Target, ribosome maturation factor RimM from Oscillibacter: MKLEFVPAGRIVSVHGIRGELRVLPLEGEADFLTGFQTFYLEGKAVAAASCRVHKGMALLKLEGVEDRTAAESLRGKELLIRRADAGLAQGEYFDAELIGLDVYDGETGECVGELVRVDRYPASKVYTVRGVTEFLVPAVKDAFILGVDLENNRMDIRMWEGLAE

Starting nanobody (VHH), numbered sequentially along the chain: EVQLVESGGGLVQAGGSLRLSCAASGFTSSRYVFTWYRQAPGKEREWVAAILSNGITLYADSVKGRFTISRDNSKNTVYLQMNSLKPEDTAVYYCNVMLLLSTTTMETYWGQGTQVTVSS

Modelled complex:
């Protein structure tokens, strides 16, 4: 479903002694996180003082998080962004918005399950669909992902025998 | 360890043909999706053609009817025959494989790419 606030990063560790956070990107690559001035942490807006890419993660300095102790208290927490701040083109979506979509066979029109997980690998993605059993769908637009309609909570996929046991 | 090595790129006139090859080694799963992608300068990487482990072939609309993906199991090699080439086909072409190892595990591998340049 379309989200007003999107999980965009997870705080995985502390960098240095001045409160810098090492953040794993949850959407796209780490450089995506550098484009935001405001994050939402536990429902509260927090300003970004600086953000840079380092070894596939974002090093993020938040206003009000000034030392290692304060930064350590945030480990494991998710940083959200407001969807409206992301500047998505029409028809674009976040991976988090795919969770809970009803998934249909694009040829037959039958519901084959619900999208329950997105897994991200280097330069690729895989969706897990839970129907009668769970199965994996390569997240390749137009080849396997035929359409996404967030308004109607629907994804259409190309089914083939290799997707199920 | 899976390794993918592309070859066959080069410079060709519009209307010409090229055949790309992707030699695969360490290919252990019977369930996979093999995909050719391409990336033009300043553009996002886009898929071009795919061949599934069951033999089904898929094509992007922009290449349908001009490109053919195929596989030679005896050589563990996947091919992309590109006919009627256009300047807009100019890109680095990458081969990719997704191995479906279990219901919850998939691995992906990329080649280093081969340049295709189509002059007008």
């Amino acid at each position: 479903m379309k989200l007003e606030f999107v999980p965009a990063g997870r705080i995985v560790s502390v960098h240095g002694i001045r409160g810098e956070l090492r953040v794993l990107p949850l959407e796209g690559e780490a450089d995506f996180l550098t484009g935001f001035q405001t994050f939402y942490l536990e429902g509260k807006a927090v300003a970004a003082a600086s953000c840079r890419v380092h070894k596939g993660m974002a090093l993020l300095k938040l206003e009000g998080v000034e030392d290692r102790t304060a930064a350590e208290s945030l480990r494991g927490k998710e940083l959200l962004i407001r969807r409206a701040d992301a500047g998505l083109a029409q028809g674009e979506y976040f991976d988090a918005e795919l969770i809970g979509l009803d998934v249909y066979d694009g040829e037959t029109g039958e519901c084959v399950g619900e999208l329950v997980r997105v897994d991200r690998y280097p330069a690729s993605k895989v969706y897990t669909v839970r129907g009668v059993t769970e199965f994996l769908v390569p997240a390749v637009k137009d080849a396997f992902i035929l359409g996404v309609d967030l308004e109607n909570n629907r994804m259409d996929i190309r089914m083939w025998e290799g997707l199920a046991e | 360890e899976v390794q993918l090595v592309e070859s066959g790129g080069g410079l060709v006139q519009a209307g010409g043909s090229l055949r790309l090859s992707c030699a695969a080694s360490g290919f252990t799963s019977s369930r996979y999706v093999f995909t050719w992608y391409r990336q033009a300068p300043g553009k996002e990487r886009e898929w071009v053609a795919a061949i599934l482990s069951n033999g089904i072939t898929l094509y992007a609309d922009s290449v349908k009817g001009r490109f053919t993906i195929s596989r030679d199991n005896s050589k563990n090699t996947v091919y992309l025959q590109m006919n009627s080439l256009k300047p807009e086909d100019t890109a680095v072409y990458y081969c990719n494989v997704m191995l479906l190892l279990s219901t919850t595990t998939m691995e992906t591998y990329w080649g280093q790419g081969t340049q295709v340049t189509v002059s007008s």

All structures and outcomes described here were computed, and none was measured experimentally.

## Candidate 1

N54E+M106F reduced predicted binding relative to the starting nanobody, which remained the parent. In CDR2, E54 gained a hydrogen bond to the backbone of target G162 but brought a negative charge close to target E161. In CDR3, F106 kept methionine's contacts with target V126 and L136 while exchanging target P138 for Y121. Either charge repulsion or the altered packing may have been responsible.

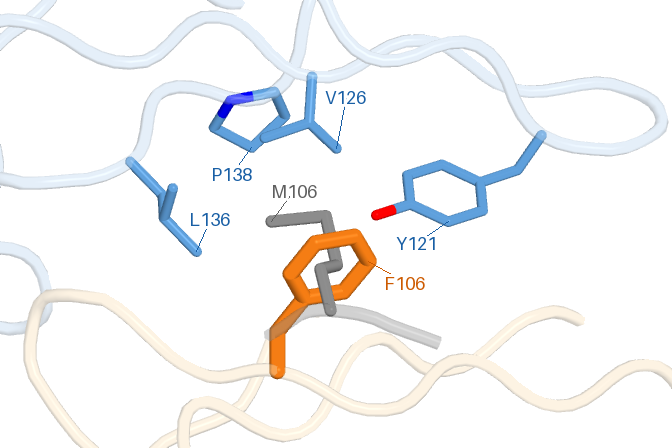
M106F is shown with target Y121, V126, L136 and P138 (old side chain gray, new side chain orange, target residues blue). Here and below, any dashes link polar atoms that lie close in one sampled model; a bond that most other predictions lack is treated as absent in the text.

## Candidate 2

L58F+T105S was predicted to bind worse than the parent. In CDR2, F58 lay against target A143 and R158 as leucine had, so the larger ring found no new partner, and binder N54 lost contact with target E161. CDR3 position 105 only grazed target L136 with either side chain.

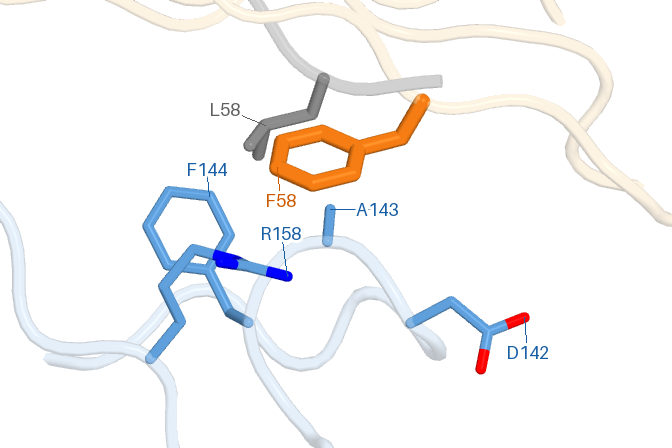
L58F is shown with target D142, A143, F144 and R158.

## Candidate 3

N54I+T103F was predicted to be severely damaging. In the parent, N54 rested against target E161 and the CDR3 residue T103 against target E165. Hydrophobic replacements may have suited these acidic neighbors poorly, but the candidate could not be placed reliably on the target, leaving its contacts unknown.

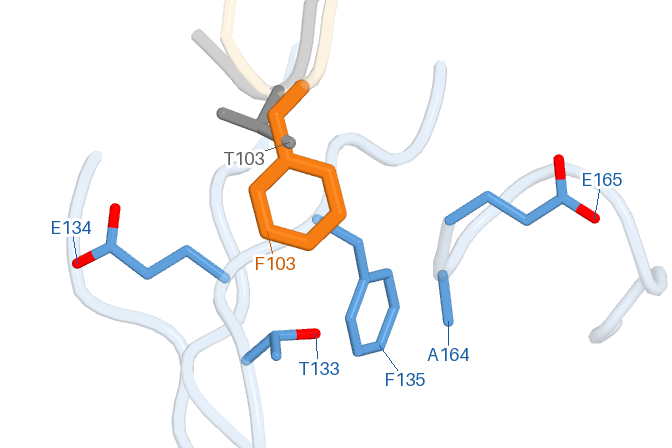
T103F is shown with target E134, F135 and E165.

## Candidate 4

I56V+T104I left predicted binding essentially unchanged, and the parent was kept. Neither isoleucine nor valine at CDR2 position 56 made a consistent target contact. In CDR3, I104 packed against target E134, which threonine had only brushed, with no evident benefit.

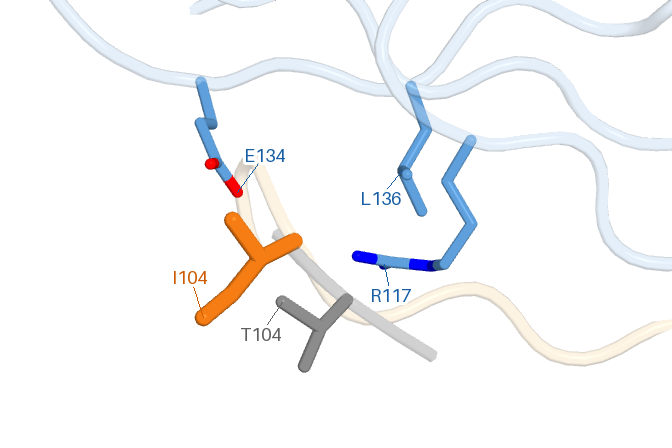
T104I is shown with target R117, E134 and L136.

## Candidate 5

The CDR1 pair R31S+V33F was expected to give a weaker binder. The short serine lost arginine's hydrogen bond to the backbone of target G162. F33 retained valine's contacts with target F144 and W160 and added target P138, but this extra packing apparently did not offset the missing bond or the cost of accommodating a ring.

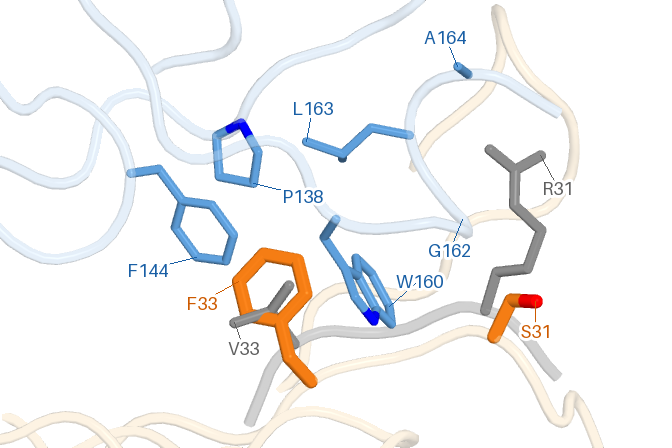
R31S+V33F is shown with target P138, F144, W160 and G162.

## Candidate 6

Predicted binding was greatly reduced by N54H+M106W. The parent's N54 had contacted target W160 and E161, and its M106 had lain across target V126, L136 and P138. No dependable binding arrangement emerged for comparison. As in candidate 1, a rigid ring may have fitted this hydrophobic patch less well than flexible methionine, although both candidates also replaced N54.

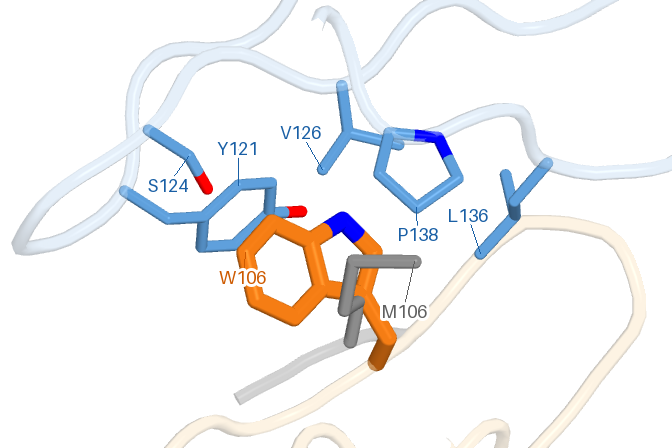
M106W is shown with target Y121, V126, L136 and P138.

## Candidate 7

Y32I+T103D was expected to reduce affinity. CDR1 position 32 stayed at the fringe of target W160. D103 lost threonine's packing against target E165 and only skimmed target L136, possibly because a carboxylate was unwelcome beside the glutamate.

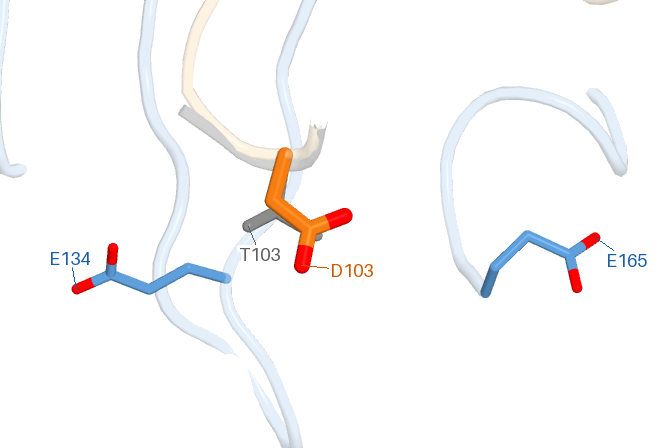
T103D is shown with target E134 and E165.

## Candidate 8

M98W+T105R improved predicted binding and became the parent. In CDR3, M98 had contacted only target P138, whereas the broad tryptophan ring also covered target S124 and V126. R105, like threonine, scarcely reached target L136. Elsewhere, binder L100 gained target L163, while binder W47 lost its hydrogen bond to the target K141 backbone and binder N54 its packing against target E161. Wider coverage at position 98 was the likelier cause, though it was not tested alone.

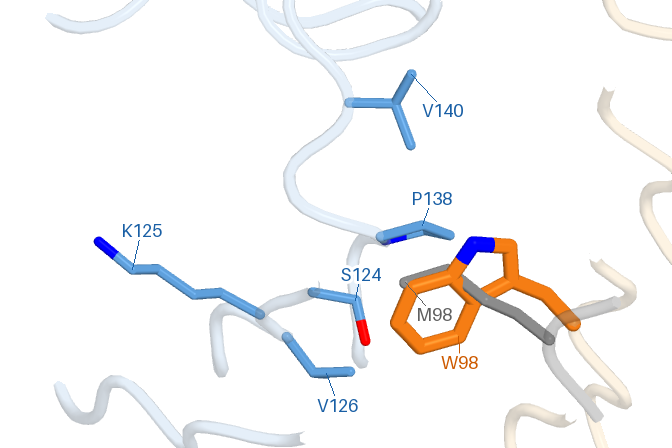
M98W is shown with target S124, K125, V126, P138 and V140.

## Candidate 9

V33W+T103L was predicted to bind much worse than the new parent. W33 still met target F144 and W160, while L103 stayed against target E165 but lost a main-chain hydrogen bond that T103 made with target L136 in this parent. Some contacts appeared elsewhere, but binder W47, L52 and L58 lost target V140, F144 and A143, respectively, suggesting that the added bulk had displaced the surrounding packing.

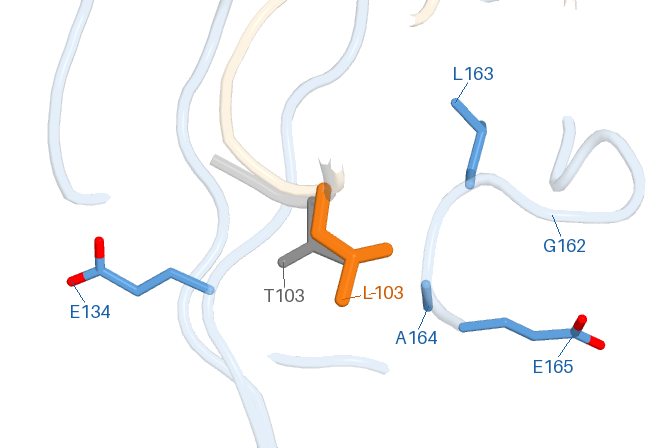
T103L is shown with target E134, L163, A164 and E165.

## Candidate 10

R31K+L52V was expected to enhance affinity and was carried forward. K31 formed a salt bridge with target E165 in place of arginine's hydrogen bond to the target G162 backbone. In CDR2, the smaller V52 kept target W160 but gave up target F144. Binder M106 gained a backbone hydrogen bond to target Y121, and binder L100 lost its packing against target L163. Charge pairing plausibly helped, but the two substitutions' contributions could not be separated.

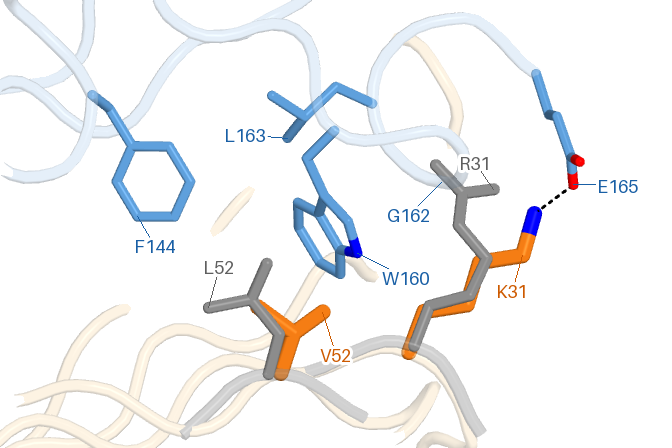
R31K+L52V is shown with target F144, W160, G162 and E165.

## Candidate 11

N54D+L58F was predicted to be damaging. Whereas N54 had only brushed target W160, D54 pressed against the like-charged target E161, echoing candidate 1. F58 kept target R158 but lost leucine's contacts with target A143 and F144, and the hydrogen bond between binder M106 and target Y121 disappeared. Both repulsion and poorer packing may have contributed.

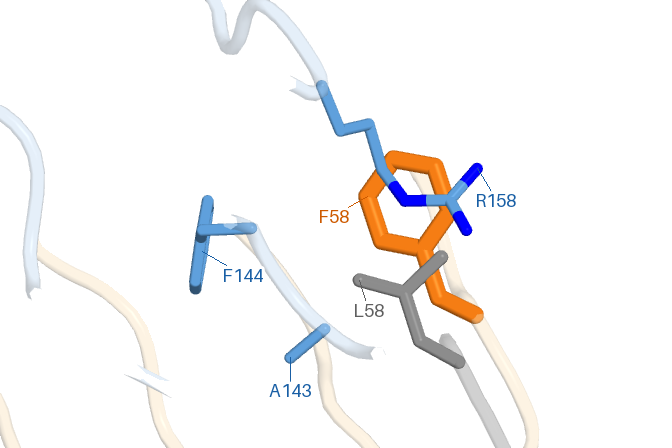
L58F is shown with target A143, F144 and R158.

## Candidate 12

With V52Y+T103I, the nanobody was expected to be a much weaker binder. Y52 reached target F144 as well as W160, while position 103 remained only loosely associated with the target. Binder W47 lost target V140, binder W98 lost target K125, and binder M106 lost its bond to target Y121. These distant losses hinted at a shifted fit but did not clearly explain so large an effect.

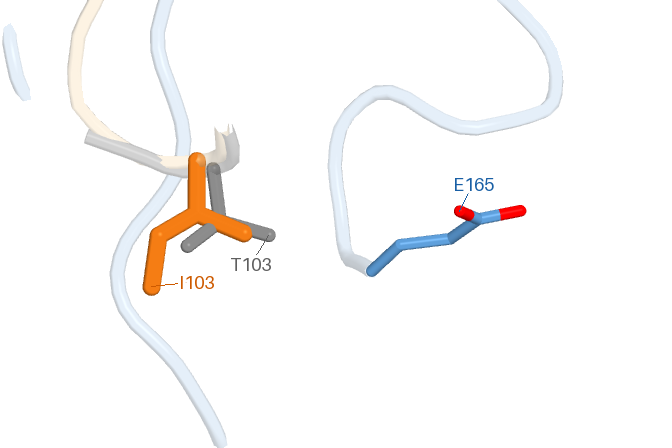
T103I is shown with target E165.

## Candidate 13

W98T+T104V sharply reduced predicted binding. The parent's W98 had spanned target S124, K125, V126 and P138, whereas its T104 hardly touched target L136. The candidate's position on the target was too uncertain to assign contacts. Since isoleucine at 104 had appeared tolerable in candidate 4, removal of the large ring at 98 was the more probable cause.

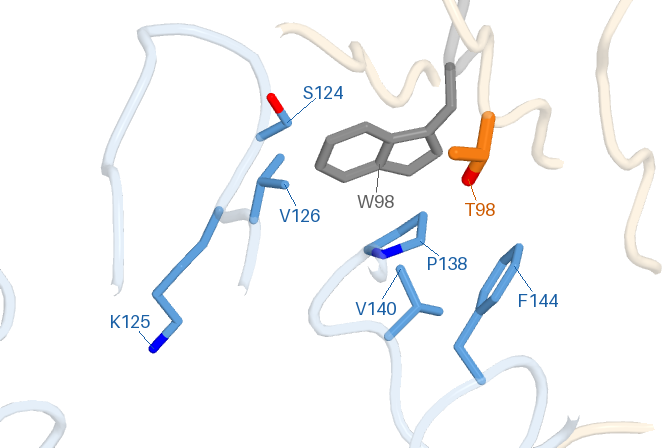
W98T is shown with target S124, K125, V126 and P138.

## Candidate 14

V33I+L100W was predicted to bind better and replaced the parent. In CDR3, L100 had made only glancing contacts, whereas W100 packed against target P138 and W160, both good partners for an aromatic ring. I33 kept target F144 but not W160. Binder K31 also gained packing against target W160 and hydrogen bonds to the backbone of target G162 and L163. Together, the substitutions appeared to fill this hydrophobic region more completely.

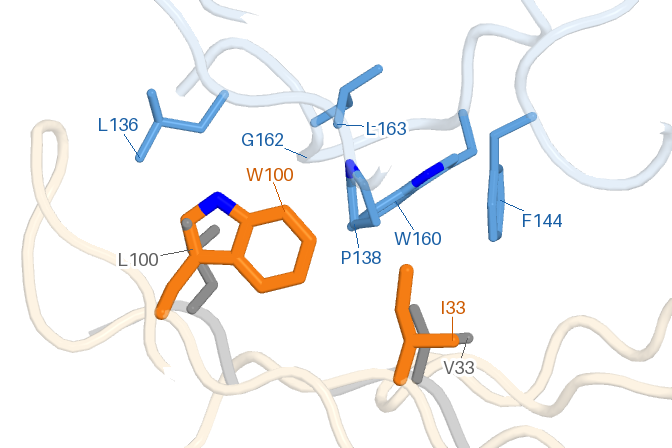
V33I+L100W is shown with target L136, P138, F144 and W160.

## Candidate 15

I33V+I56D was expected to reduce affinity substantially. V33 regained target W160, but D56 put a negative charge near target E161, where isoleucine had merely grazed target W160. Binder K31 lost its packing against target W160 and a hydrogen bond to the target E165 backbone. Repulsion would agree with the results for acidic residues at position 54, although the reversion at 33 may also have mattered.

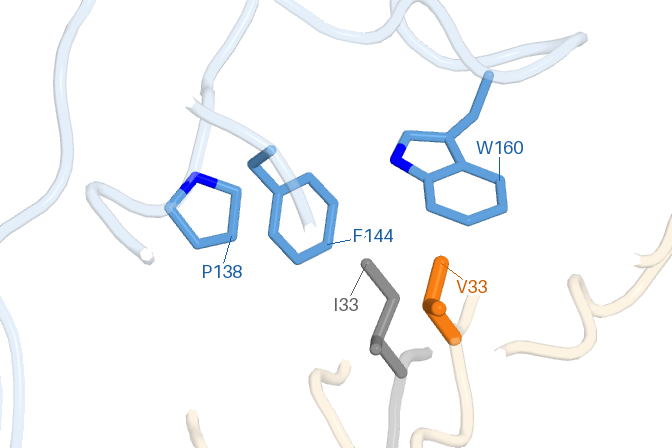
I33V is shown with target P138, F144 and W160.

## Candidate 16

W98Y+T108P was predicted to be advantageous and was adopted as the parent. Y98 retained target V126 and P138 and added V140, while relinquishing target Y121, S124 and K125. In CDR3, P108 contacted target Y121 and S124, where threonine had met only the former. Binder W100, M106 and E107 gained target L136, V137 and Y121, respectively. Proline may have stiffened the loop while covering surface vacated by the smaller aromatic ring.

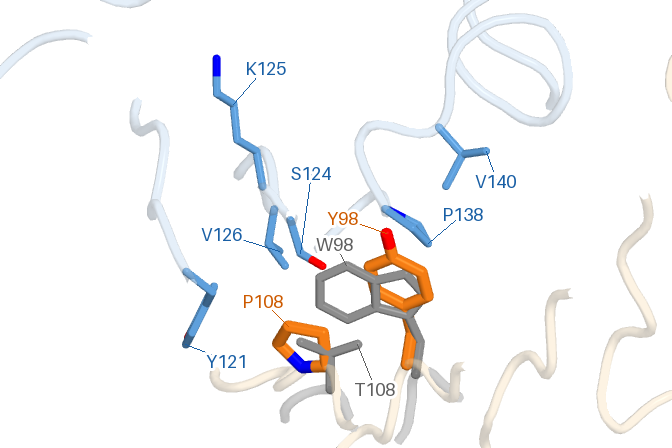
W98Y+T108P is shown with target Y121, S124, V126, P138 and V140.

## Candidate 17

R105V+E107I was predicted to be tolerated, with binding about unchanged, and the parent was retained. Position 105 remained marginal to target L136, and I107 lay against target Y121 as glutamate had. Apart from a few contact changes elsewhere in CDR3, the interface was similar, suggesting that neither charge was essential.

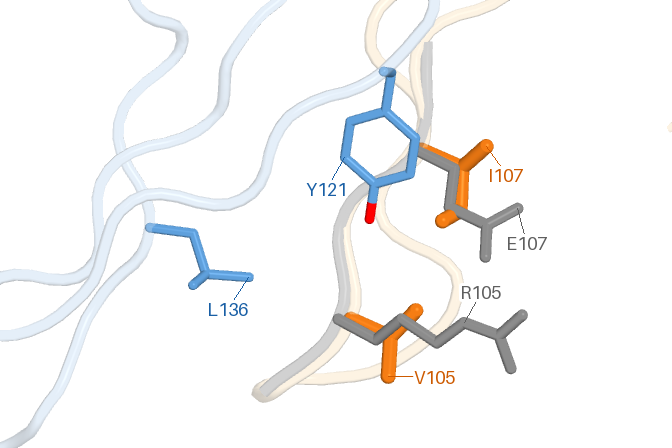
R105V+E107I is shown with target Y121 and L136.

## Resulting design and target preferences

Candidate 16 was the best design overall: EVQLVESGGGLVQAGGSLRLSCAASGFTSSKYIFTWYRQAPGKEREWVAAIVSNGITLYADSVKGRFTISRDNSKNTVYLQMNSLKPEDTAVYYCNVYLWLSTTRMEPYWGQGTQVTVSS

It carried R31K+V33I+L52V+M98Y+L100W+T105R+T108P and was predicted to bind far better than the starting nanobody, with a confidently modelled interface.

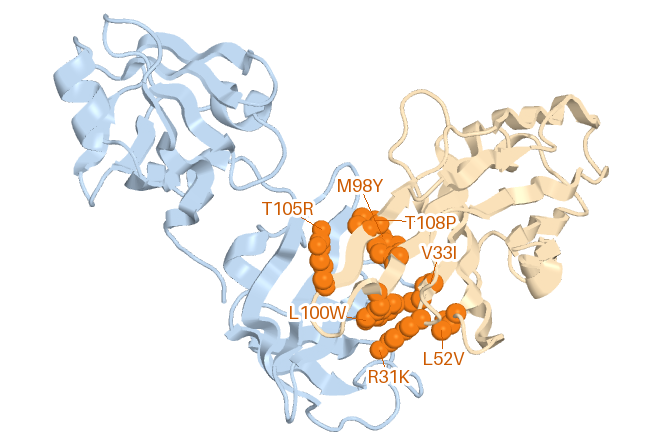
The whole complex is shown with the target pale blue, the binder pale orange and the side chains that differ from the start as orange spheres.

Because substitutions came in pairs, preferences at single positions remained inferences. The predictions favored broad CDR3 coverage of the hydrophobic surface formed by target V126, L136, P138, V140 and W160, using tyrosine or tryptophan at binder position 98, tryptophan at 100 and flexible methionine at 106. Proline at 108 suited target Y121 and S124. Around target F144 and W160, aliphatic side chains were favored, as in binder I33, V52 and L58. Binder position 31 appeared to need a long, basic hydrogen-bond donor, with lysine ultimately engaging the backbone of target G162, L163 and E165, while neutral N54 bonded to the target E161 backbone. Framework W47 covered target V140, D142 and A143, and framework R45 and W110 met target A123.

The predictions disfavored designs with acidic residues at binder positions 54 or 56, near target E161; aromatic rings at 33, 52, 58 or 106; or small side chains at 31 or 98. Every candidate that replaced binder N54 or T103 was also predicted to bind worse, favoring retention of these small, neutral polar residues beside the target's acidic end.